# Reading a nanobody interface, mutation by mutation

How does a binder grip a surface where acidic side chains lie beside aromatic and aliphatic ones? Charged groups need water or polar partners, while greasy ones favor burial. That is the problem posed by this site on the pathogenicity locus protein from Puniceicoccales.

Target sequence: MKGRGGAGTLDSLIPLAELDAFMPPRKKKETDYEALSSSFMRVPKMKVDAARALLSLGLKQIYQLEGRSPDSLFDEYKKLQPKADLELRACFRLAVYYAENQPPDPAMMELSVWRK

Starting nanobody: QVQLVESGGGLVQAGGSLRLSCAASGISVSSVSMAWYRQDPGKQRALVARIFRRGRITYDDSVKGRFTISRDNAKNTVHLQMNSLKPEDTAVYYCNALLAAFELEYWGQGTQVTVSS

Backbone model:
Amino acid sequence: MKGRGGAGTLDSLIPLAELDAFMPPRKKKETDYEALSSSFMRVPKMKVDAARALLSLGLKQIYQLEGRSPDSLFDEYKKLQPKADLELRACFRLAVYYAENQPPDPAMMELSVWRK
Amino acid sequence: QVQLVESGGGLVQAGGSLRLSCAASGISVSSVSMAWYRQDPGKQRALVARIFRRGRITYDDSVKGRFTISRDNAKNTVHLQMNSLKPEDTAVYYCNALLAAFELEYWGQGTQVTVSS
Repeated sequence: MKGRGGAGTLDSLIPLAELDAFMPPRKKKETDYEALSSSFMRVPKMKVDAARALLSLGLKQIYQLEGRSPDSLFDEYKKLQPKADLELRACFRLAVYYAENQPPDPAMMELSVWRK
Repeated sequence: QVQLVESGGGLVQAGGSLRLSCAASGISVSSVSMAWYRQDPGKQRALVARIFRRGRITYDDSVKGRFTISRDNAKNTVHLQMNSLKPEDTAVYYCNALLAAFELEYWGQGTQVTVSS
């Protein structure tokens, strides 16, 4: 039996993904301020680029990551930013793990664990 | 090796109740997200209810107020209490365990629920 299927999807976020088609270009510094102040930055070892990426997908709170496939989230982000760094995928995996595991195992809160 | 075994399905008249059980082995039901899905012939499985590891619960709108998902950690089981059953609730019901960060998902064999008029 395969180990995939049935998990939460980004289908509920499709309307938010359309915002990029209508939004004016934002300066990078303004985007970083939103990301730096987001709840995603409370995830240990979280990078501001990854918080910005999650915000661009319409996610705002850590609990919204529960049950979501981090690799699917990254694939959706690549539709917006085709040159997205694979390091962001590791950050998405870390963030989903953190959302689903409280308290987290400290050994799992290292980005190197999630880079494969 | 993770195994999920559903039980409690069967035939029931409209307005009746049924309690589904999912016995887990190889995994603790308190350590993962657990859910019930349903499948109609020719369709994809659809979420009915989910209980997240931290206790948050979500229901499909069509079952809110009638179905209740719960965990029994001592018996390592998850239940779906199905009240006020309707013929539209007829389906195969599946137990699901999810570790989303690891991309791991487990399914039971399914149990048939048939609600007659």

The structures and binding effects here are a prediction model's best guesses, and none has been measured. Numbering runs sequentially along each chain, without an antibody scheme. Every mutation is in the nanobody, and each mutant is built from and compared with the reference, the best design so far.

## A100V

A100, in CDR3, rests on target G67 and makes a backbone hydrogen bond to target E100. How is valine predicted to change binding?

It erodes predicted binding sharply, and no reliable pose emerges. A branched side chain probably crowds this close approach to the target.

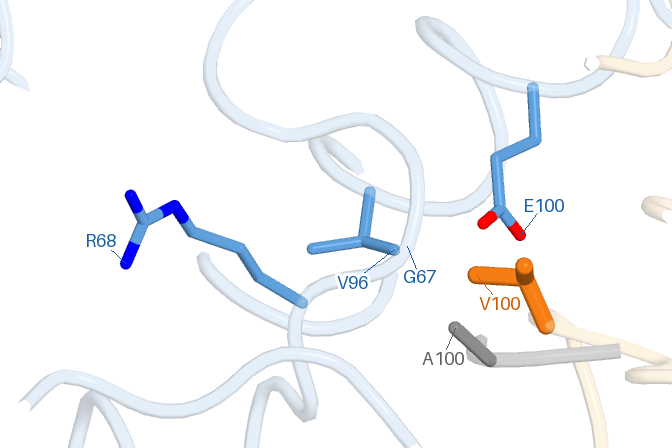
A100V near target G67 and E100, with the old side chain gray, the new one orange and target residues blue. Throughout, dashed lines are the polar contacts of just the one model drawn; the text follows the consensus of the predictions, so the two can differ.

## L104S and E105N

In CDR3, L104 has no lasting target contact, and E105 grazes target R4, G5 and G6. What is the expected effect of mutating both?

Binding is expected to diminish greatly, and the model cannot place the mutant with confidence. Such sparse contacts do not explain the loss, though the pair may support the loop's shape.

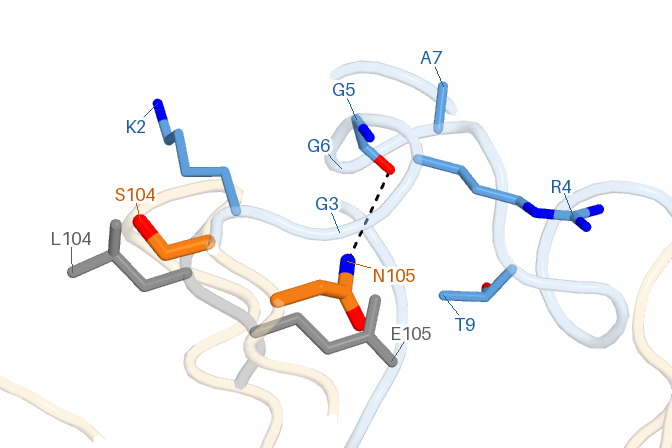
L104S and E105N beside target R4, G5 and G6.

## F52Y and L98H

F52, in CDR2, lies against target E66, and L98, in CDR3, against target G67. Should we expect these mutations to improve the binder?

No, expect a decline, with an uncertain pose. Both add polarity to a packing surface, but either could be responsible.

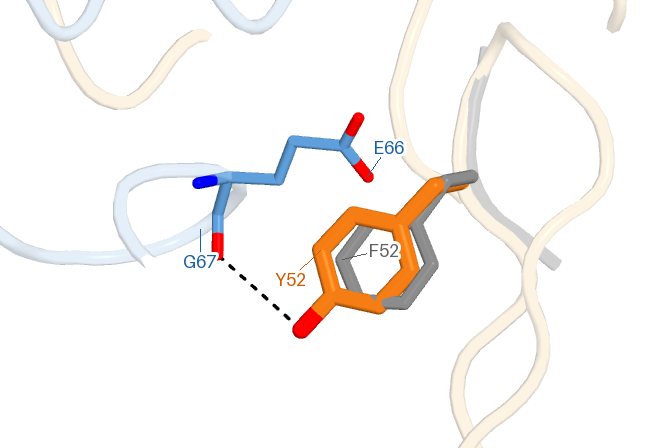
F52Y beside target E66 and G67.

## R53K

R53, in CDR2, leans on target N101 and hydrogen-bonds to it. What does lysine do to predicted binding?

It boosts it, and this mutant becomes the reference. K53 keeps the hydrogen bond without the packing, and the pose shifts. Shedding the broad guanidinium group may let the nanobody settle differently.

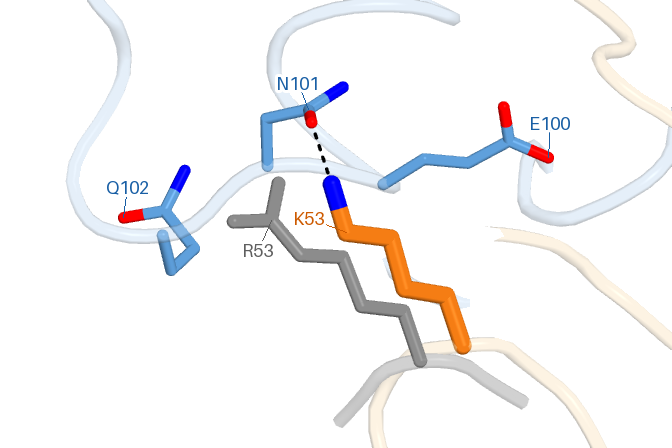
R53K near target E100, N101 and Q102.

## K53R and A100T

K53 hydrogen-bonds to target N101, and A100 touches target G67. What effect is expected from arginine and threonine here?

Expected binding falls steeply, with no dependable pose. Restoring arginine undoes a gain, and threonine branches like valine, so both may contribute.

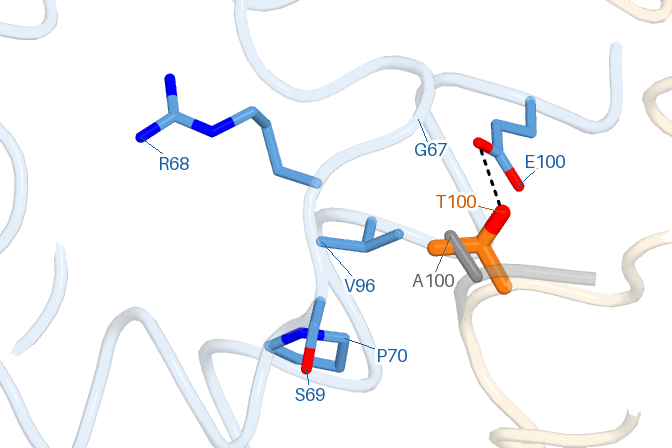
A100T near target G67 and E100.

## T58E and E103D

T58, in CDR2, makes no consistent contact. E103, in CDR3, packs against target S69, P70 and D71 and hydrogen-bonds to S69 and the D71 backbone, close to D71's like charge. Should this pair improve the binder?

Yes, improvement is expected, and both mutations carry forward. E58 still has no regular partner, while D103 retains only the S69 bond and its proximity to D71. A shorter acid might fit more easily, but the contacts do not explain the gain or assign credit.

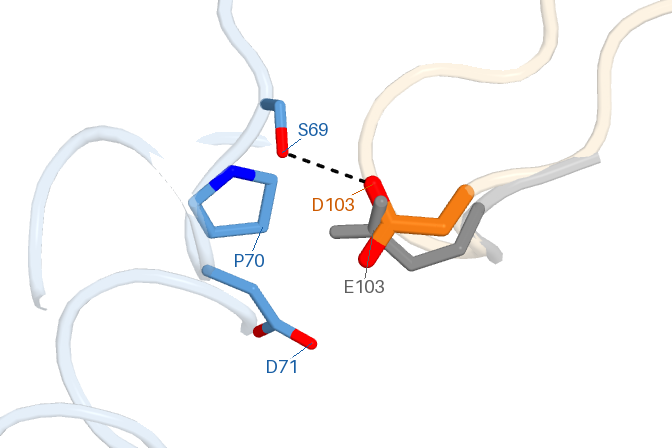
E103D beside target S69, P70 and D71.

## K53Q and L99M

K53 bonds to target N101, while L99, in CDR3, has no stable contact. How do these mutations change modelled binding?

They boost it, giving a new reference. Q53 packs against target E100, which M99 just brushes. Nanobody R54 loses its contact with E100, and nanobody A100 regains its backbone bond to that residue. The restored bond may help, though neither mutation is tested alone.

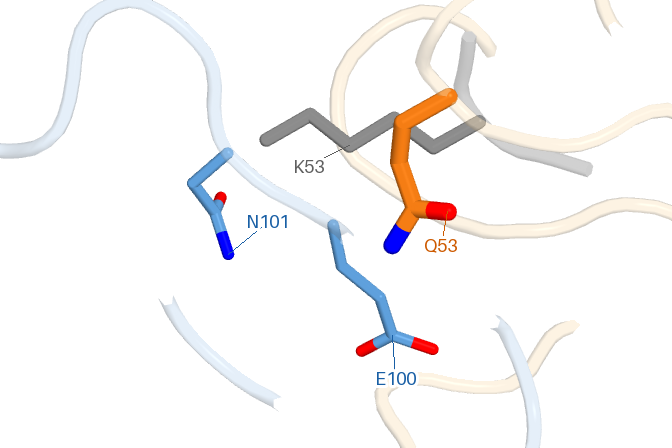
K53Q near target E100 and N101.

## R54K

R54, in CDR2, rests against target Q102. What is lysine's expected effect?

Essentially none is expected, so the reference stands. K54 makes the same contact, suggesting that arginine's particular shape is dispensable.

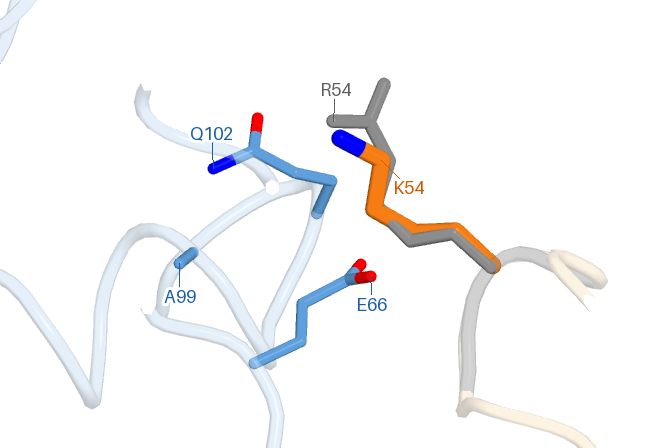
R54K with target E66, A99 and Q102.

## A100F

A100 sits on target G67, its backbone bonded to target E100. If we introduce phenylalanine, should we expect improvement?

No, expect a large decline. F100 touches target G67, R68 and E100, and nanobody F52 reaches G67, but the backbone bond disappears. Nanobody R56, L98 and F102 also lose their packing on target Y63, G67 and Y97, respectively. The ring seems to wedge the interface apart.

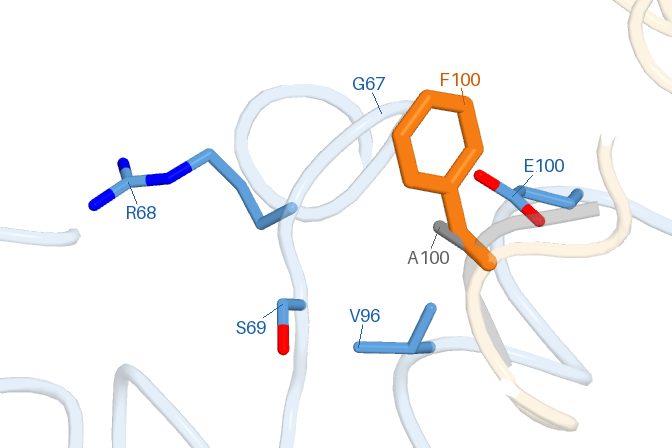
A100F among target G67, R68 and E100.

## R56T and A100G

R56, in CDR2, forms a salt bridge with target E66, packs against target Y63 and bonds to its backbone. A100 meets target G67 and E100. How does shortening both alter predicted binding?

It erodes it severely, leaving no trustworthy pose. Threonine cannot form a salt bridge, and glycine may loosen CDR3. Their effects cannot be separated.

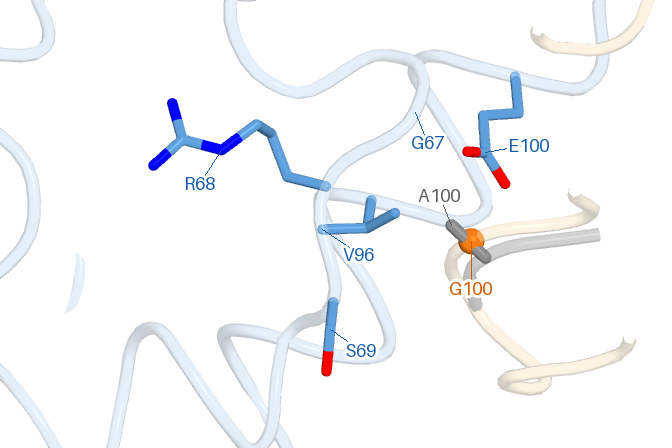
A100G near target G67 and E100.

## L98V and F102V

L98 touches target G67, while F102, in CDR3, nestles against target Y97, M108 and W114. What should we expect from two valines?

Binding is expected to diminish. V98 has no lasting contact, and V102 reaches only W114. Valine is hydrophobic but apparently too short to cover the same surface.

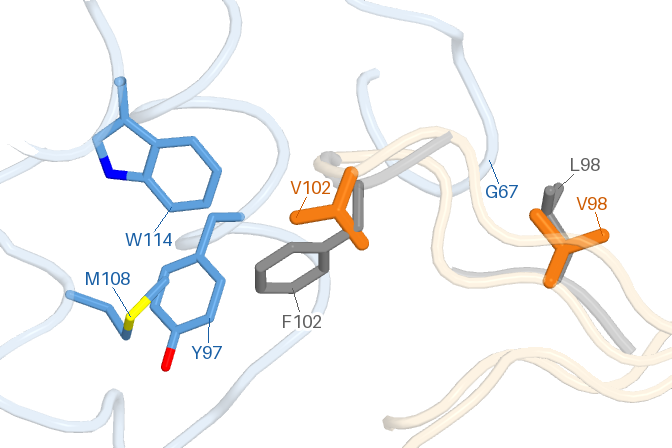
L98V and F102V with target G67, Y97, M108 and W114.

## F52R and R56G

F52 packs against target E66, and R56 engages both E66 and target Y63. Should moving the arginine improve the binder?

No, a steep decline is predicted. R52 bonds to the E66 backbone without recreating the salt bridge, and G56 makes no steady contact. Nanobody Q53 and R54 gain bonds to the backbones of target E100 and A99, evidently too little to compensate. Where the charge sits appears to matter.

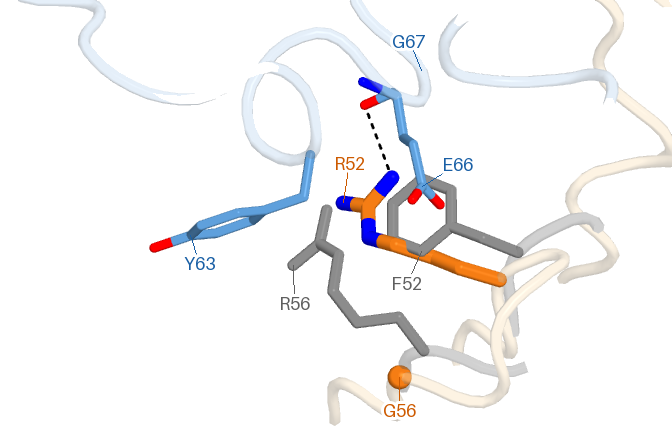
F52R and R56G near target Y63, E66 and G67.

## A101P and D103P

A101, in CDR3, tucks against target V96, Y97 and W114. D103 now merely lies near the like charge of target D71. How do two prolines change computed binding?

They erode it heavily, and the pose is unresolved. Proline restricts the backbone and lacks an amide hydrogen, so either one could distort the loop.

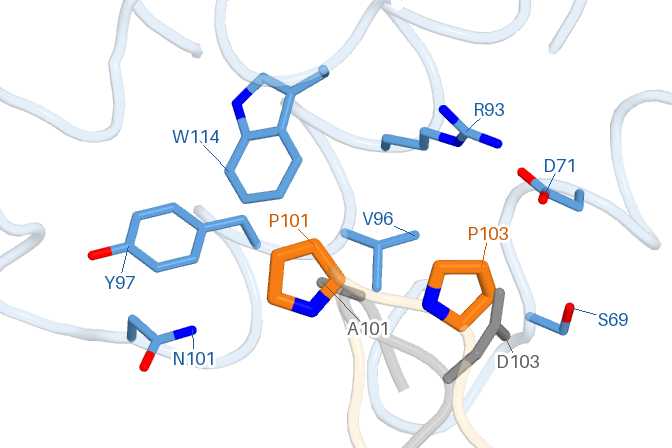
A101P and D103P with target D71, V96, Y97 and W114.

## R54T

R54 contacts target Q102. What is the expected effect of a short, neutral threonine?

No real change is expected, and the reference keeps arginine. T54 instead packs against target E66 and hydrogen-bonds to it. Together with the lysine mutant, this suggests a tolerant position that needs no charge.

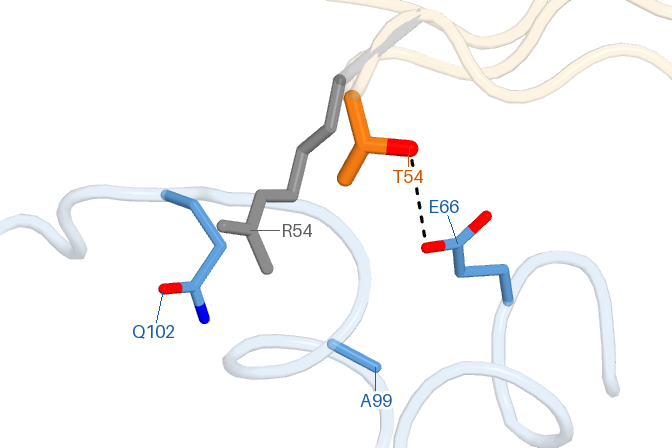
R54T with target E66, A99 and Q102.

## A100N and A101Q

A100 meets target G67 and E100, and A101 faces target V96, Y97 and W114. Should two amide side chains improve the binder?

No, expect a major decline, with no convincing pose. Both add bulk where space looks tight, and glutamine would bring a polar group to a hydrophobic patch.

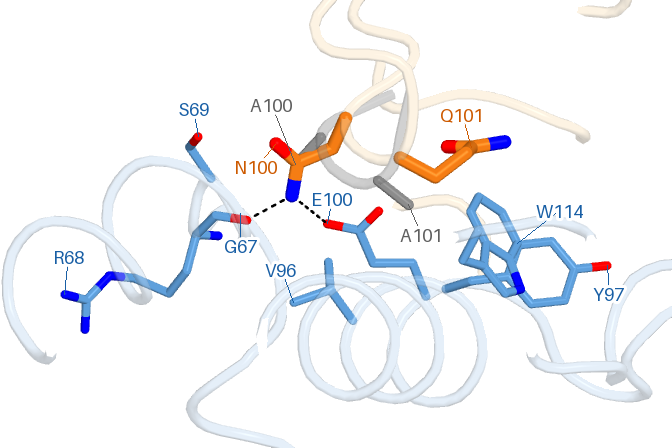
A100N and A101Q near target G67, V96, Y97, E100 and W114.

## Q53Y and D103R

Q53 rests on target E100, and D103 lies near acidic target D71. What do tyrosine and arginine do to predicted binding?

They erode it sharply. Y53 packs against target E100, N101 and Q102 and bonds to the Q102 backbone. R103 packs and forms a salt bridge with D71, but approaches positive target R93. That repulsion or the added bulk may outweigh the new contacts.

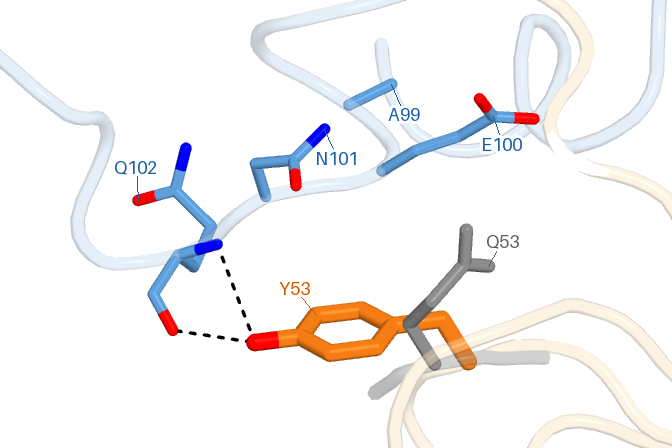
Q53Y beside target E100, N101 and Q102.

## What this target wants

The best design is the K53Q and L99M mutant, which differs from the start by R53Q, T58E, L99M and E103D. Its interface is modelled with confidence, and it is predicted to bind far better than the starting nanobody.

Final nanobody: QVQLVESGGGLVQAGGSLRLSCAASGISVSSVSMAWYRQDPGKQRALVARIFQRGRIEYDDSVKGRFTISRDNAKNTVHLQMNSLKPEDTAVYYCNALMAAFDLEYWGQGTQVTVSS

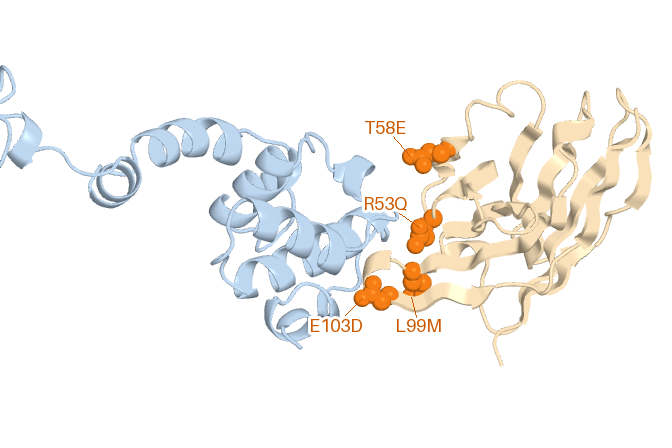
The final complex, with the target pale blue, the nanobody pale orange and side chains that differ from the start as orange spheres.

The predictions favor a close-fitting CDR3. The firmest case is alanine at nanobody position 100, against target G67 and E100, where valine and phenylalanine each do great harm alone. Paired mutations suggest keeping A101 small and nonpolar and F102 large and aromatic against the target's V96, Y97, M108 and W114 patch, with L98 long enough to reach G67.

In CDR2, they favor F52 against target E66 and R56 linking E66 to Y63. Position 54 accepts arginine, lysine or threonine. Glutamine at 53 and aspartate at 103 belong to the best combination, though neither is tested alone.

The predictions argue against bulk at 100, prolines at 101 and 103, removing R56, and replacing L104 and E105 together. They also warn that extra contacts, even a new salt bridge, need not make a better design.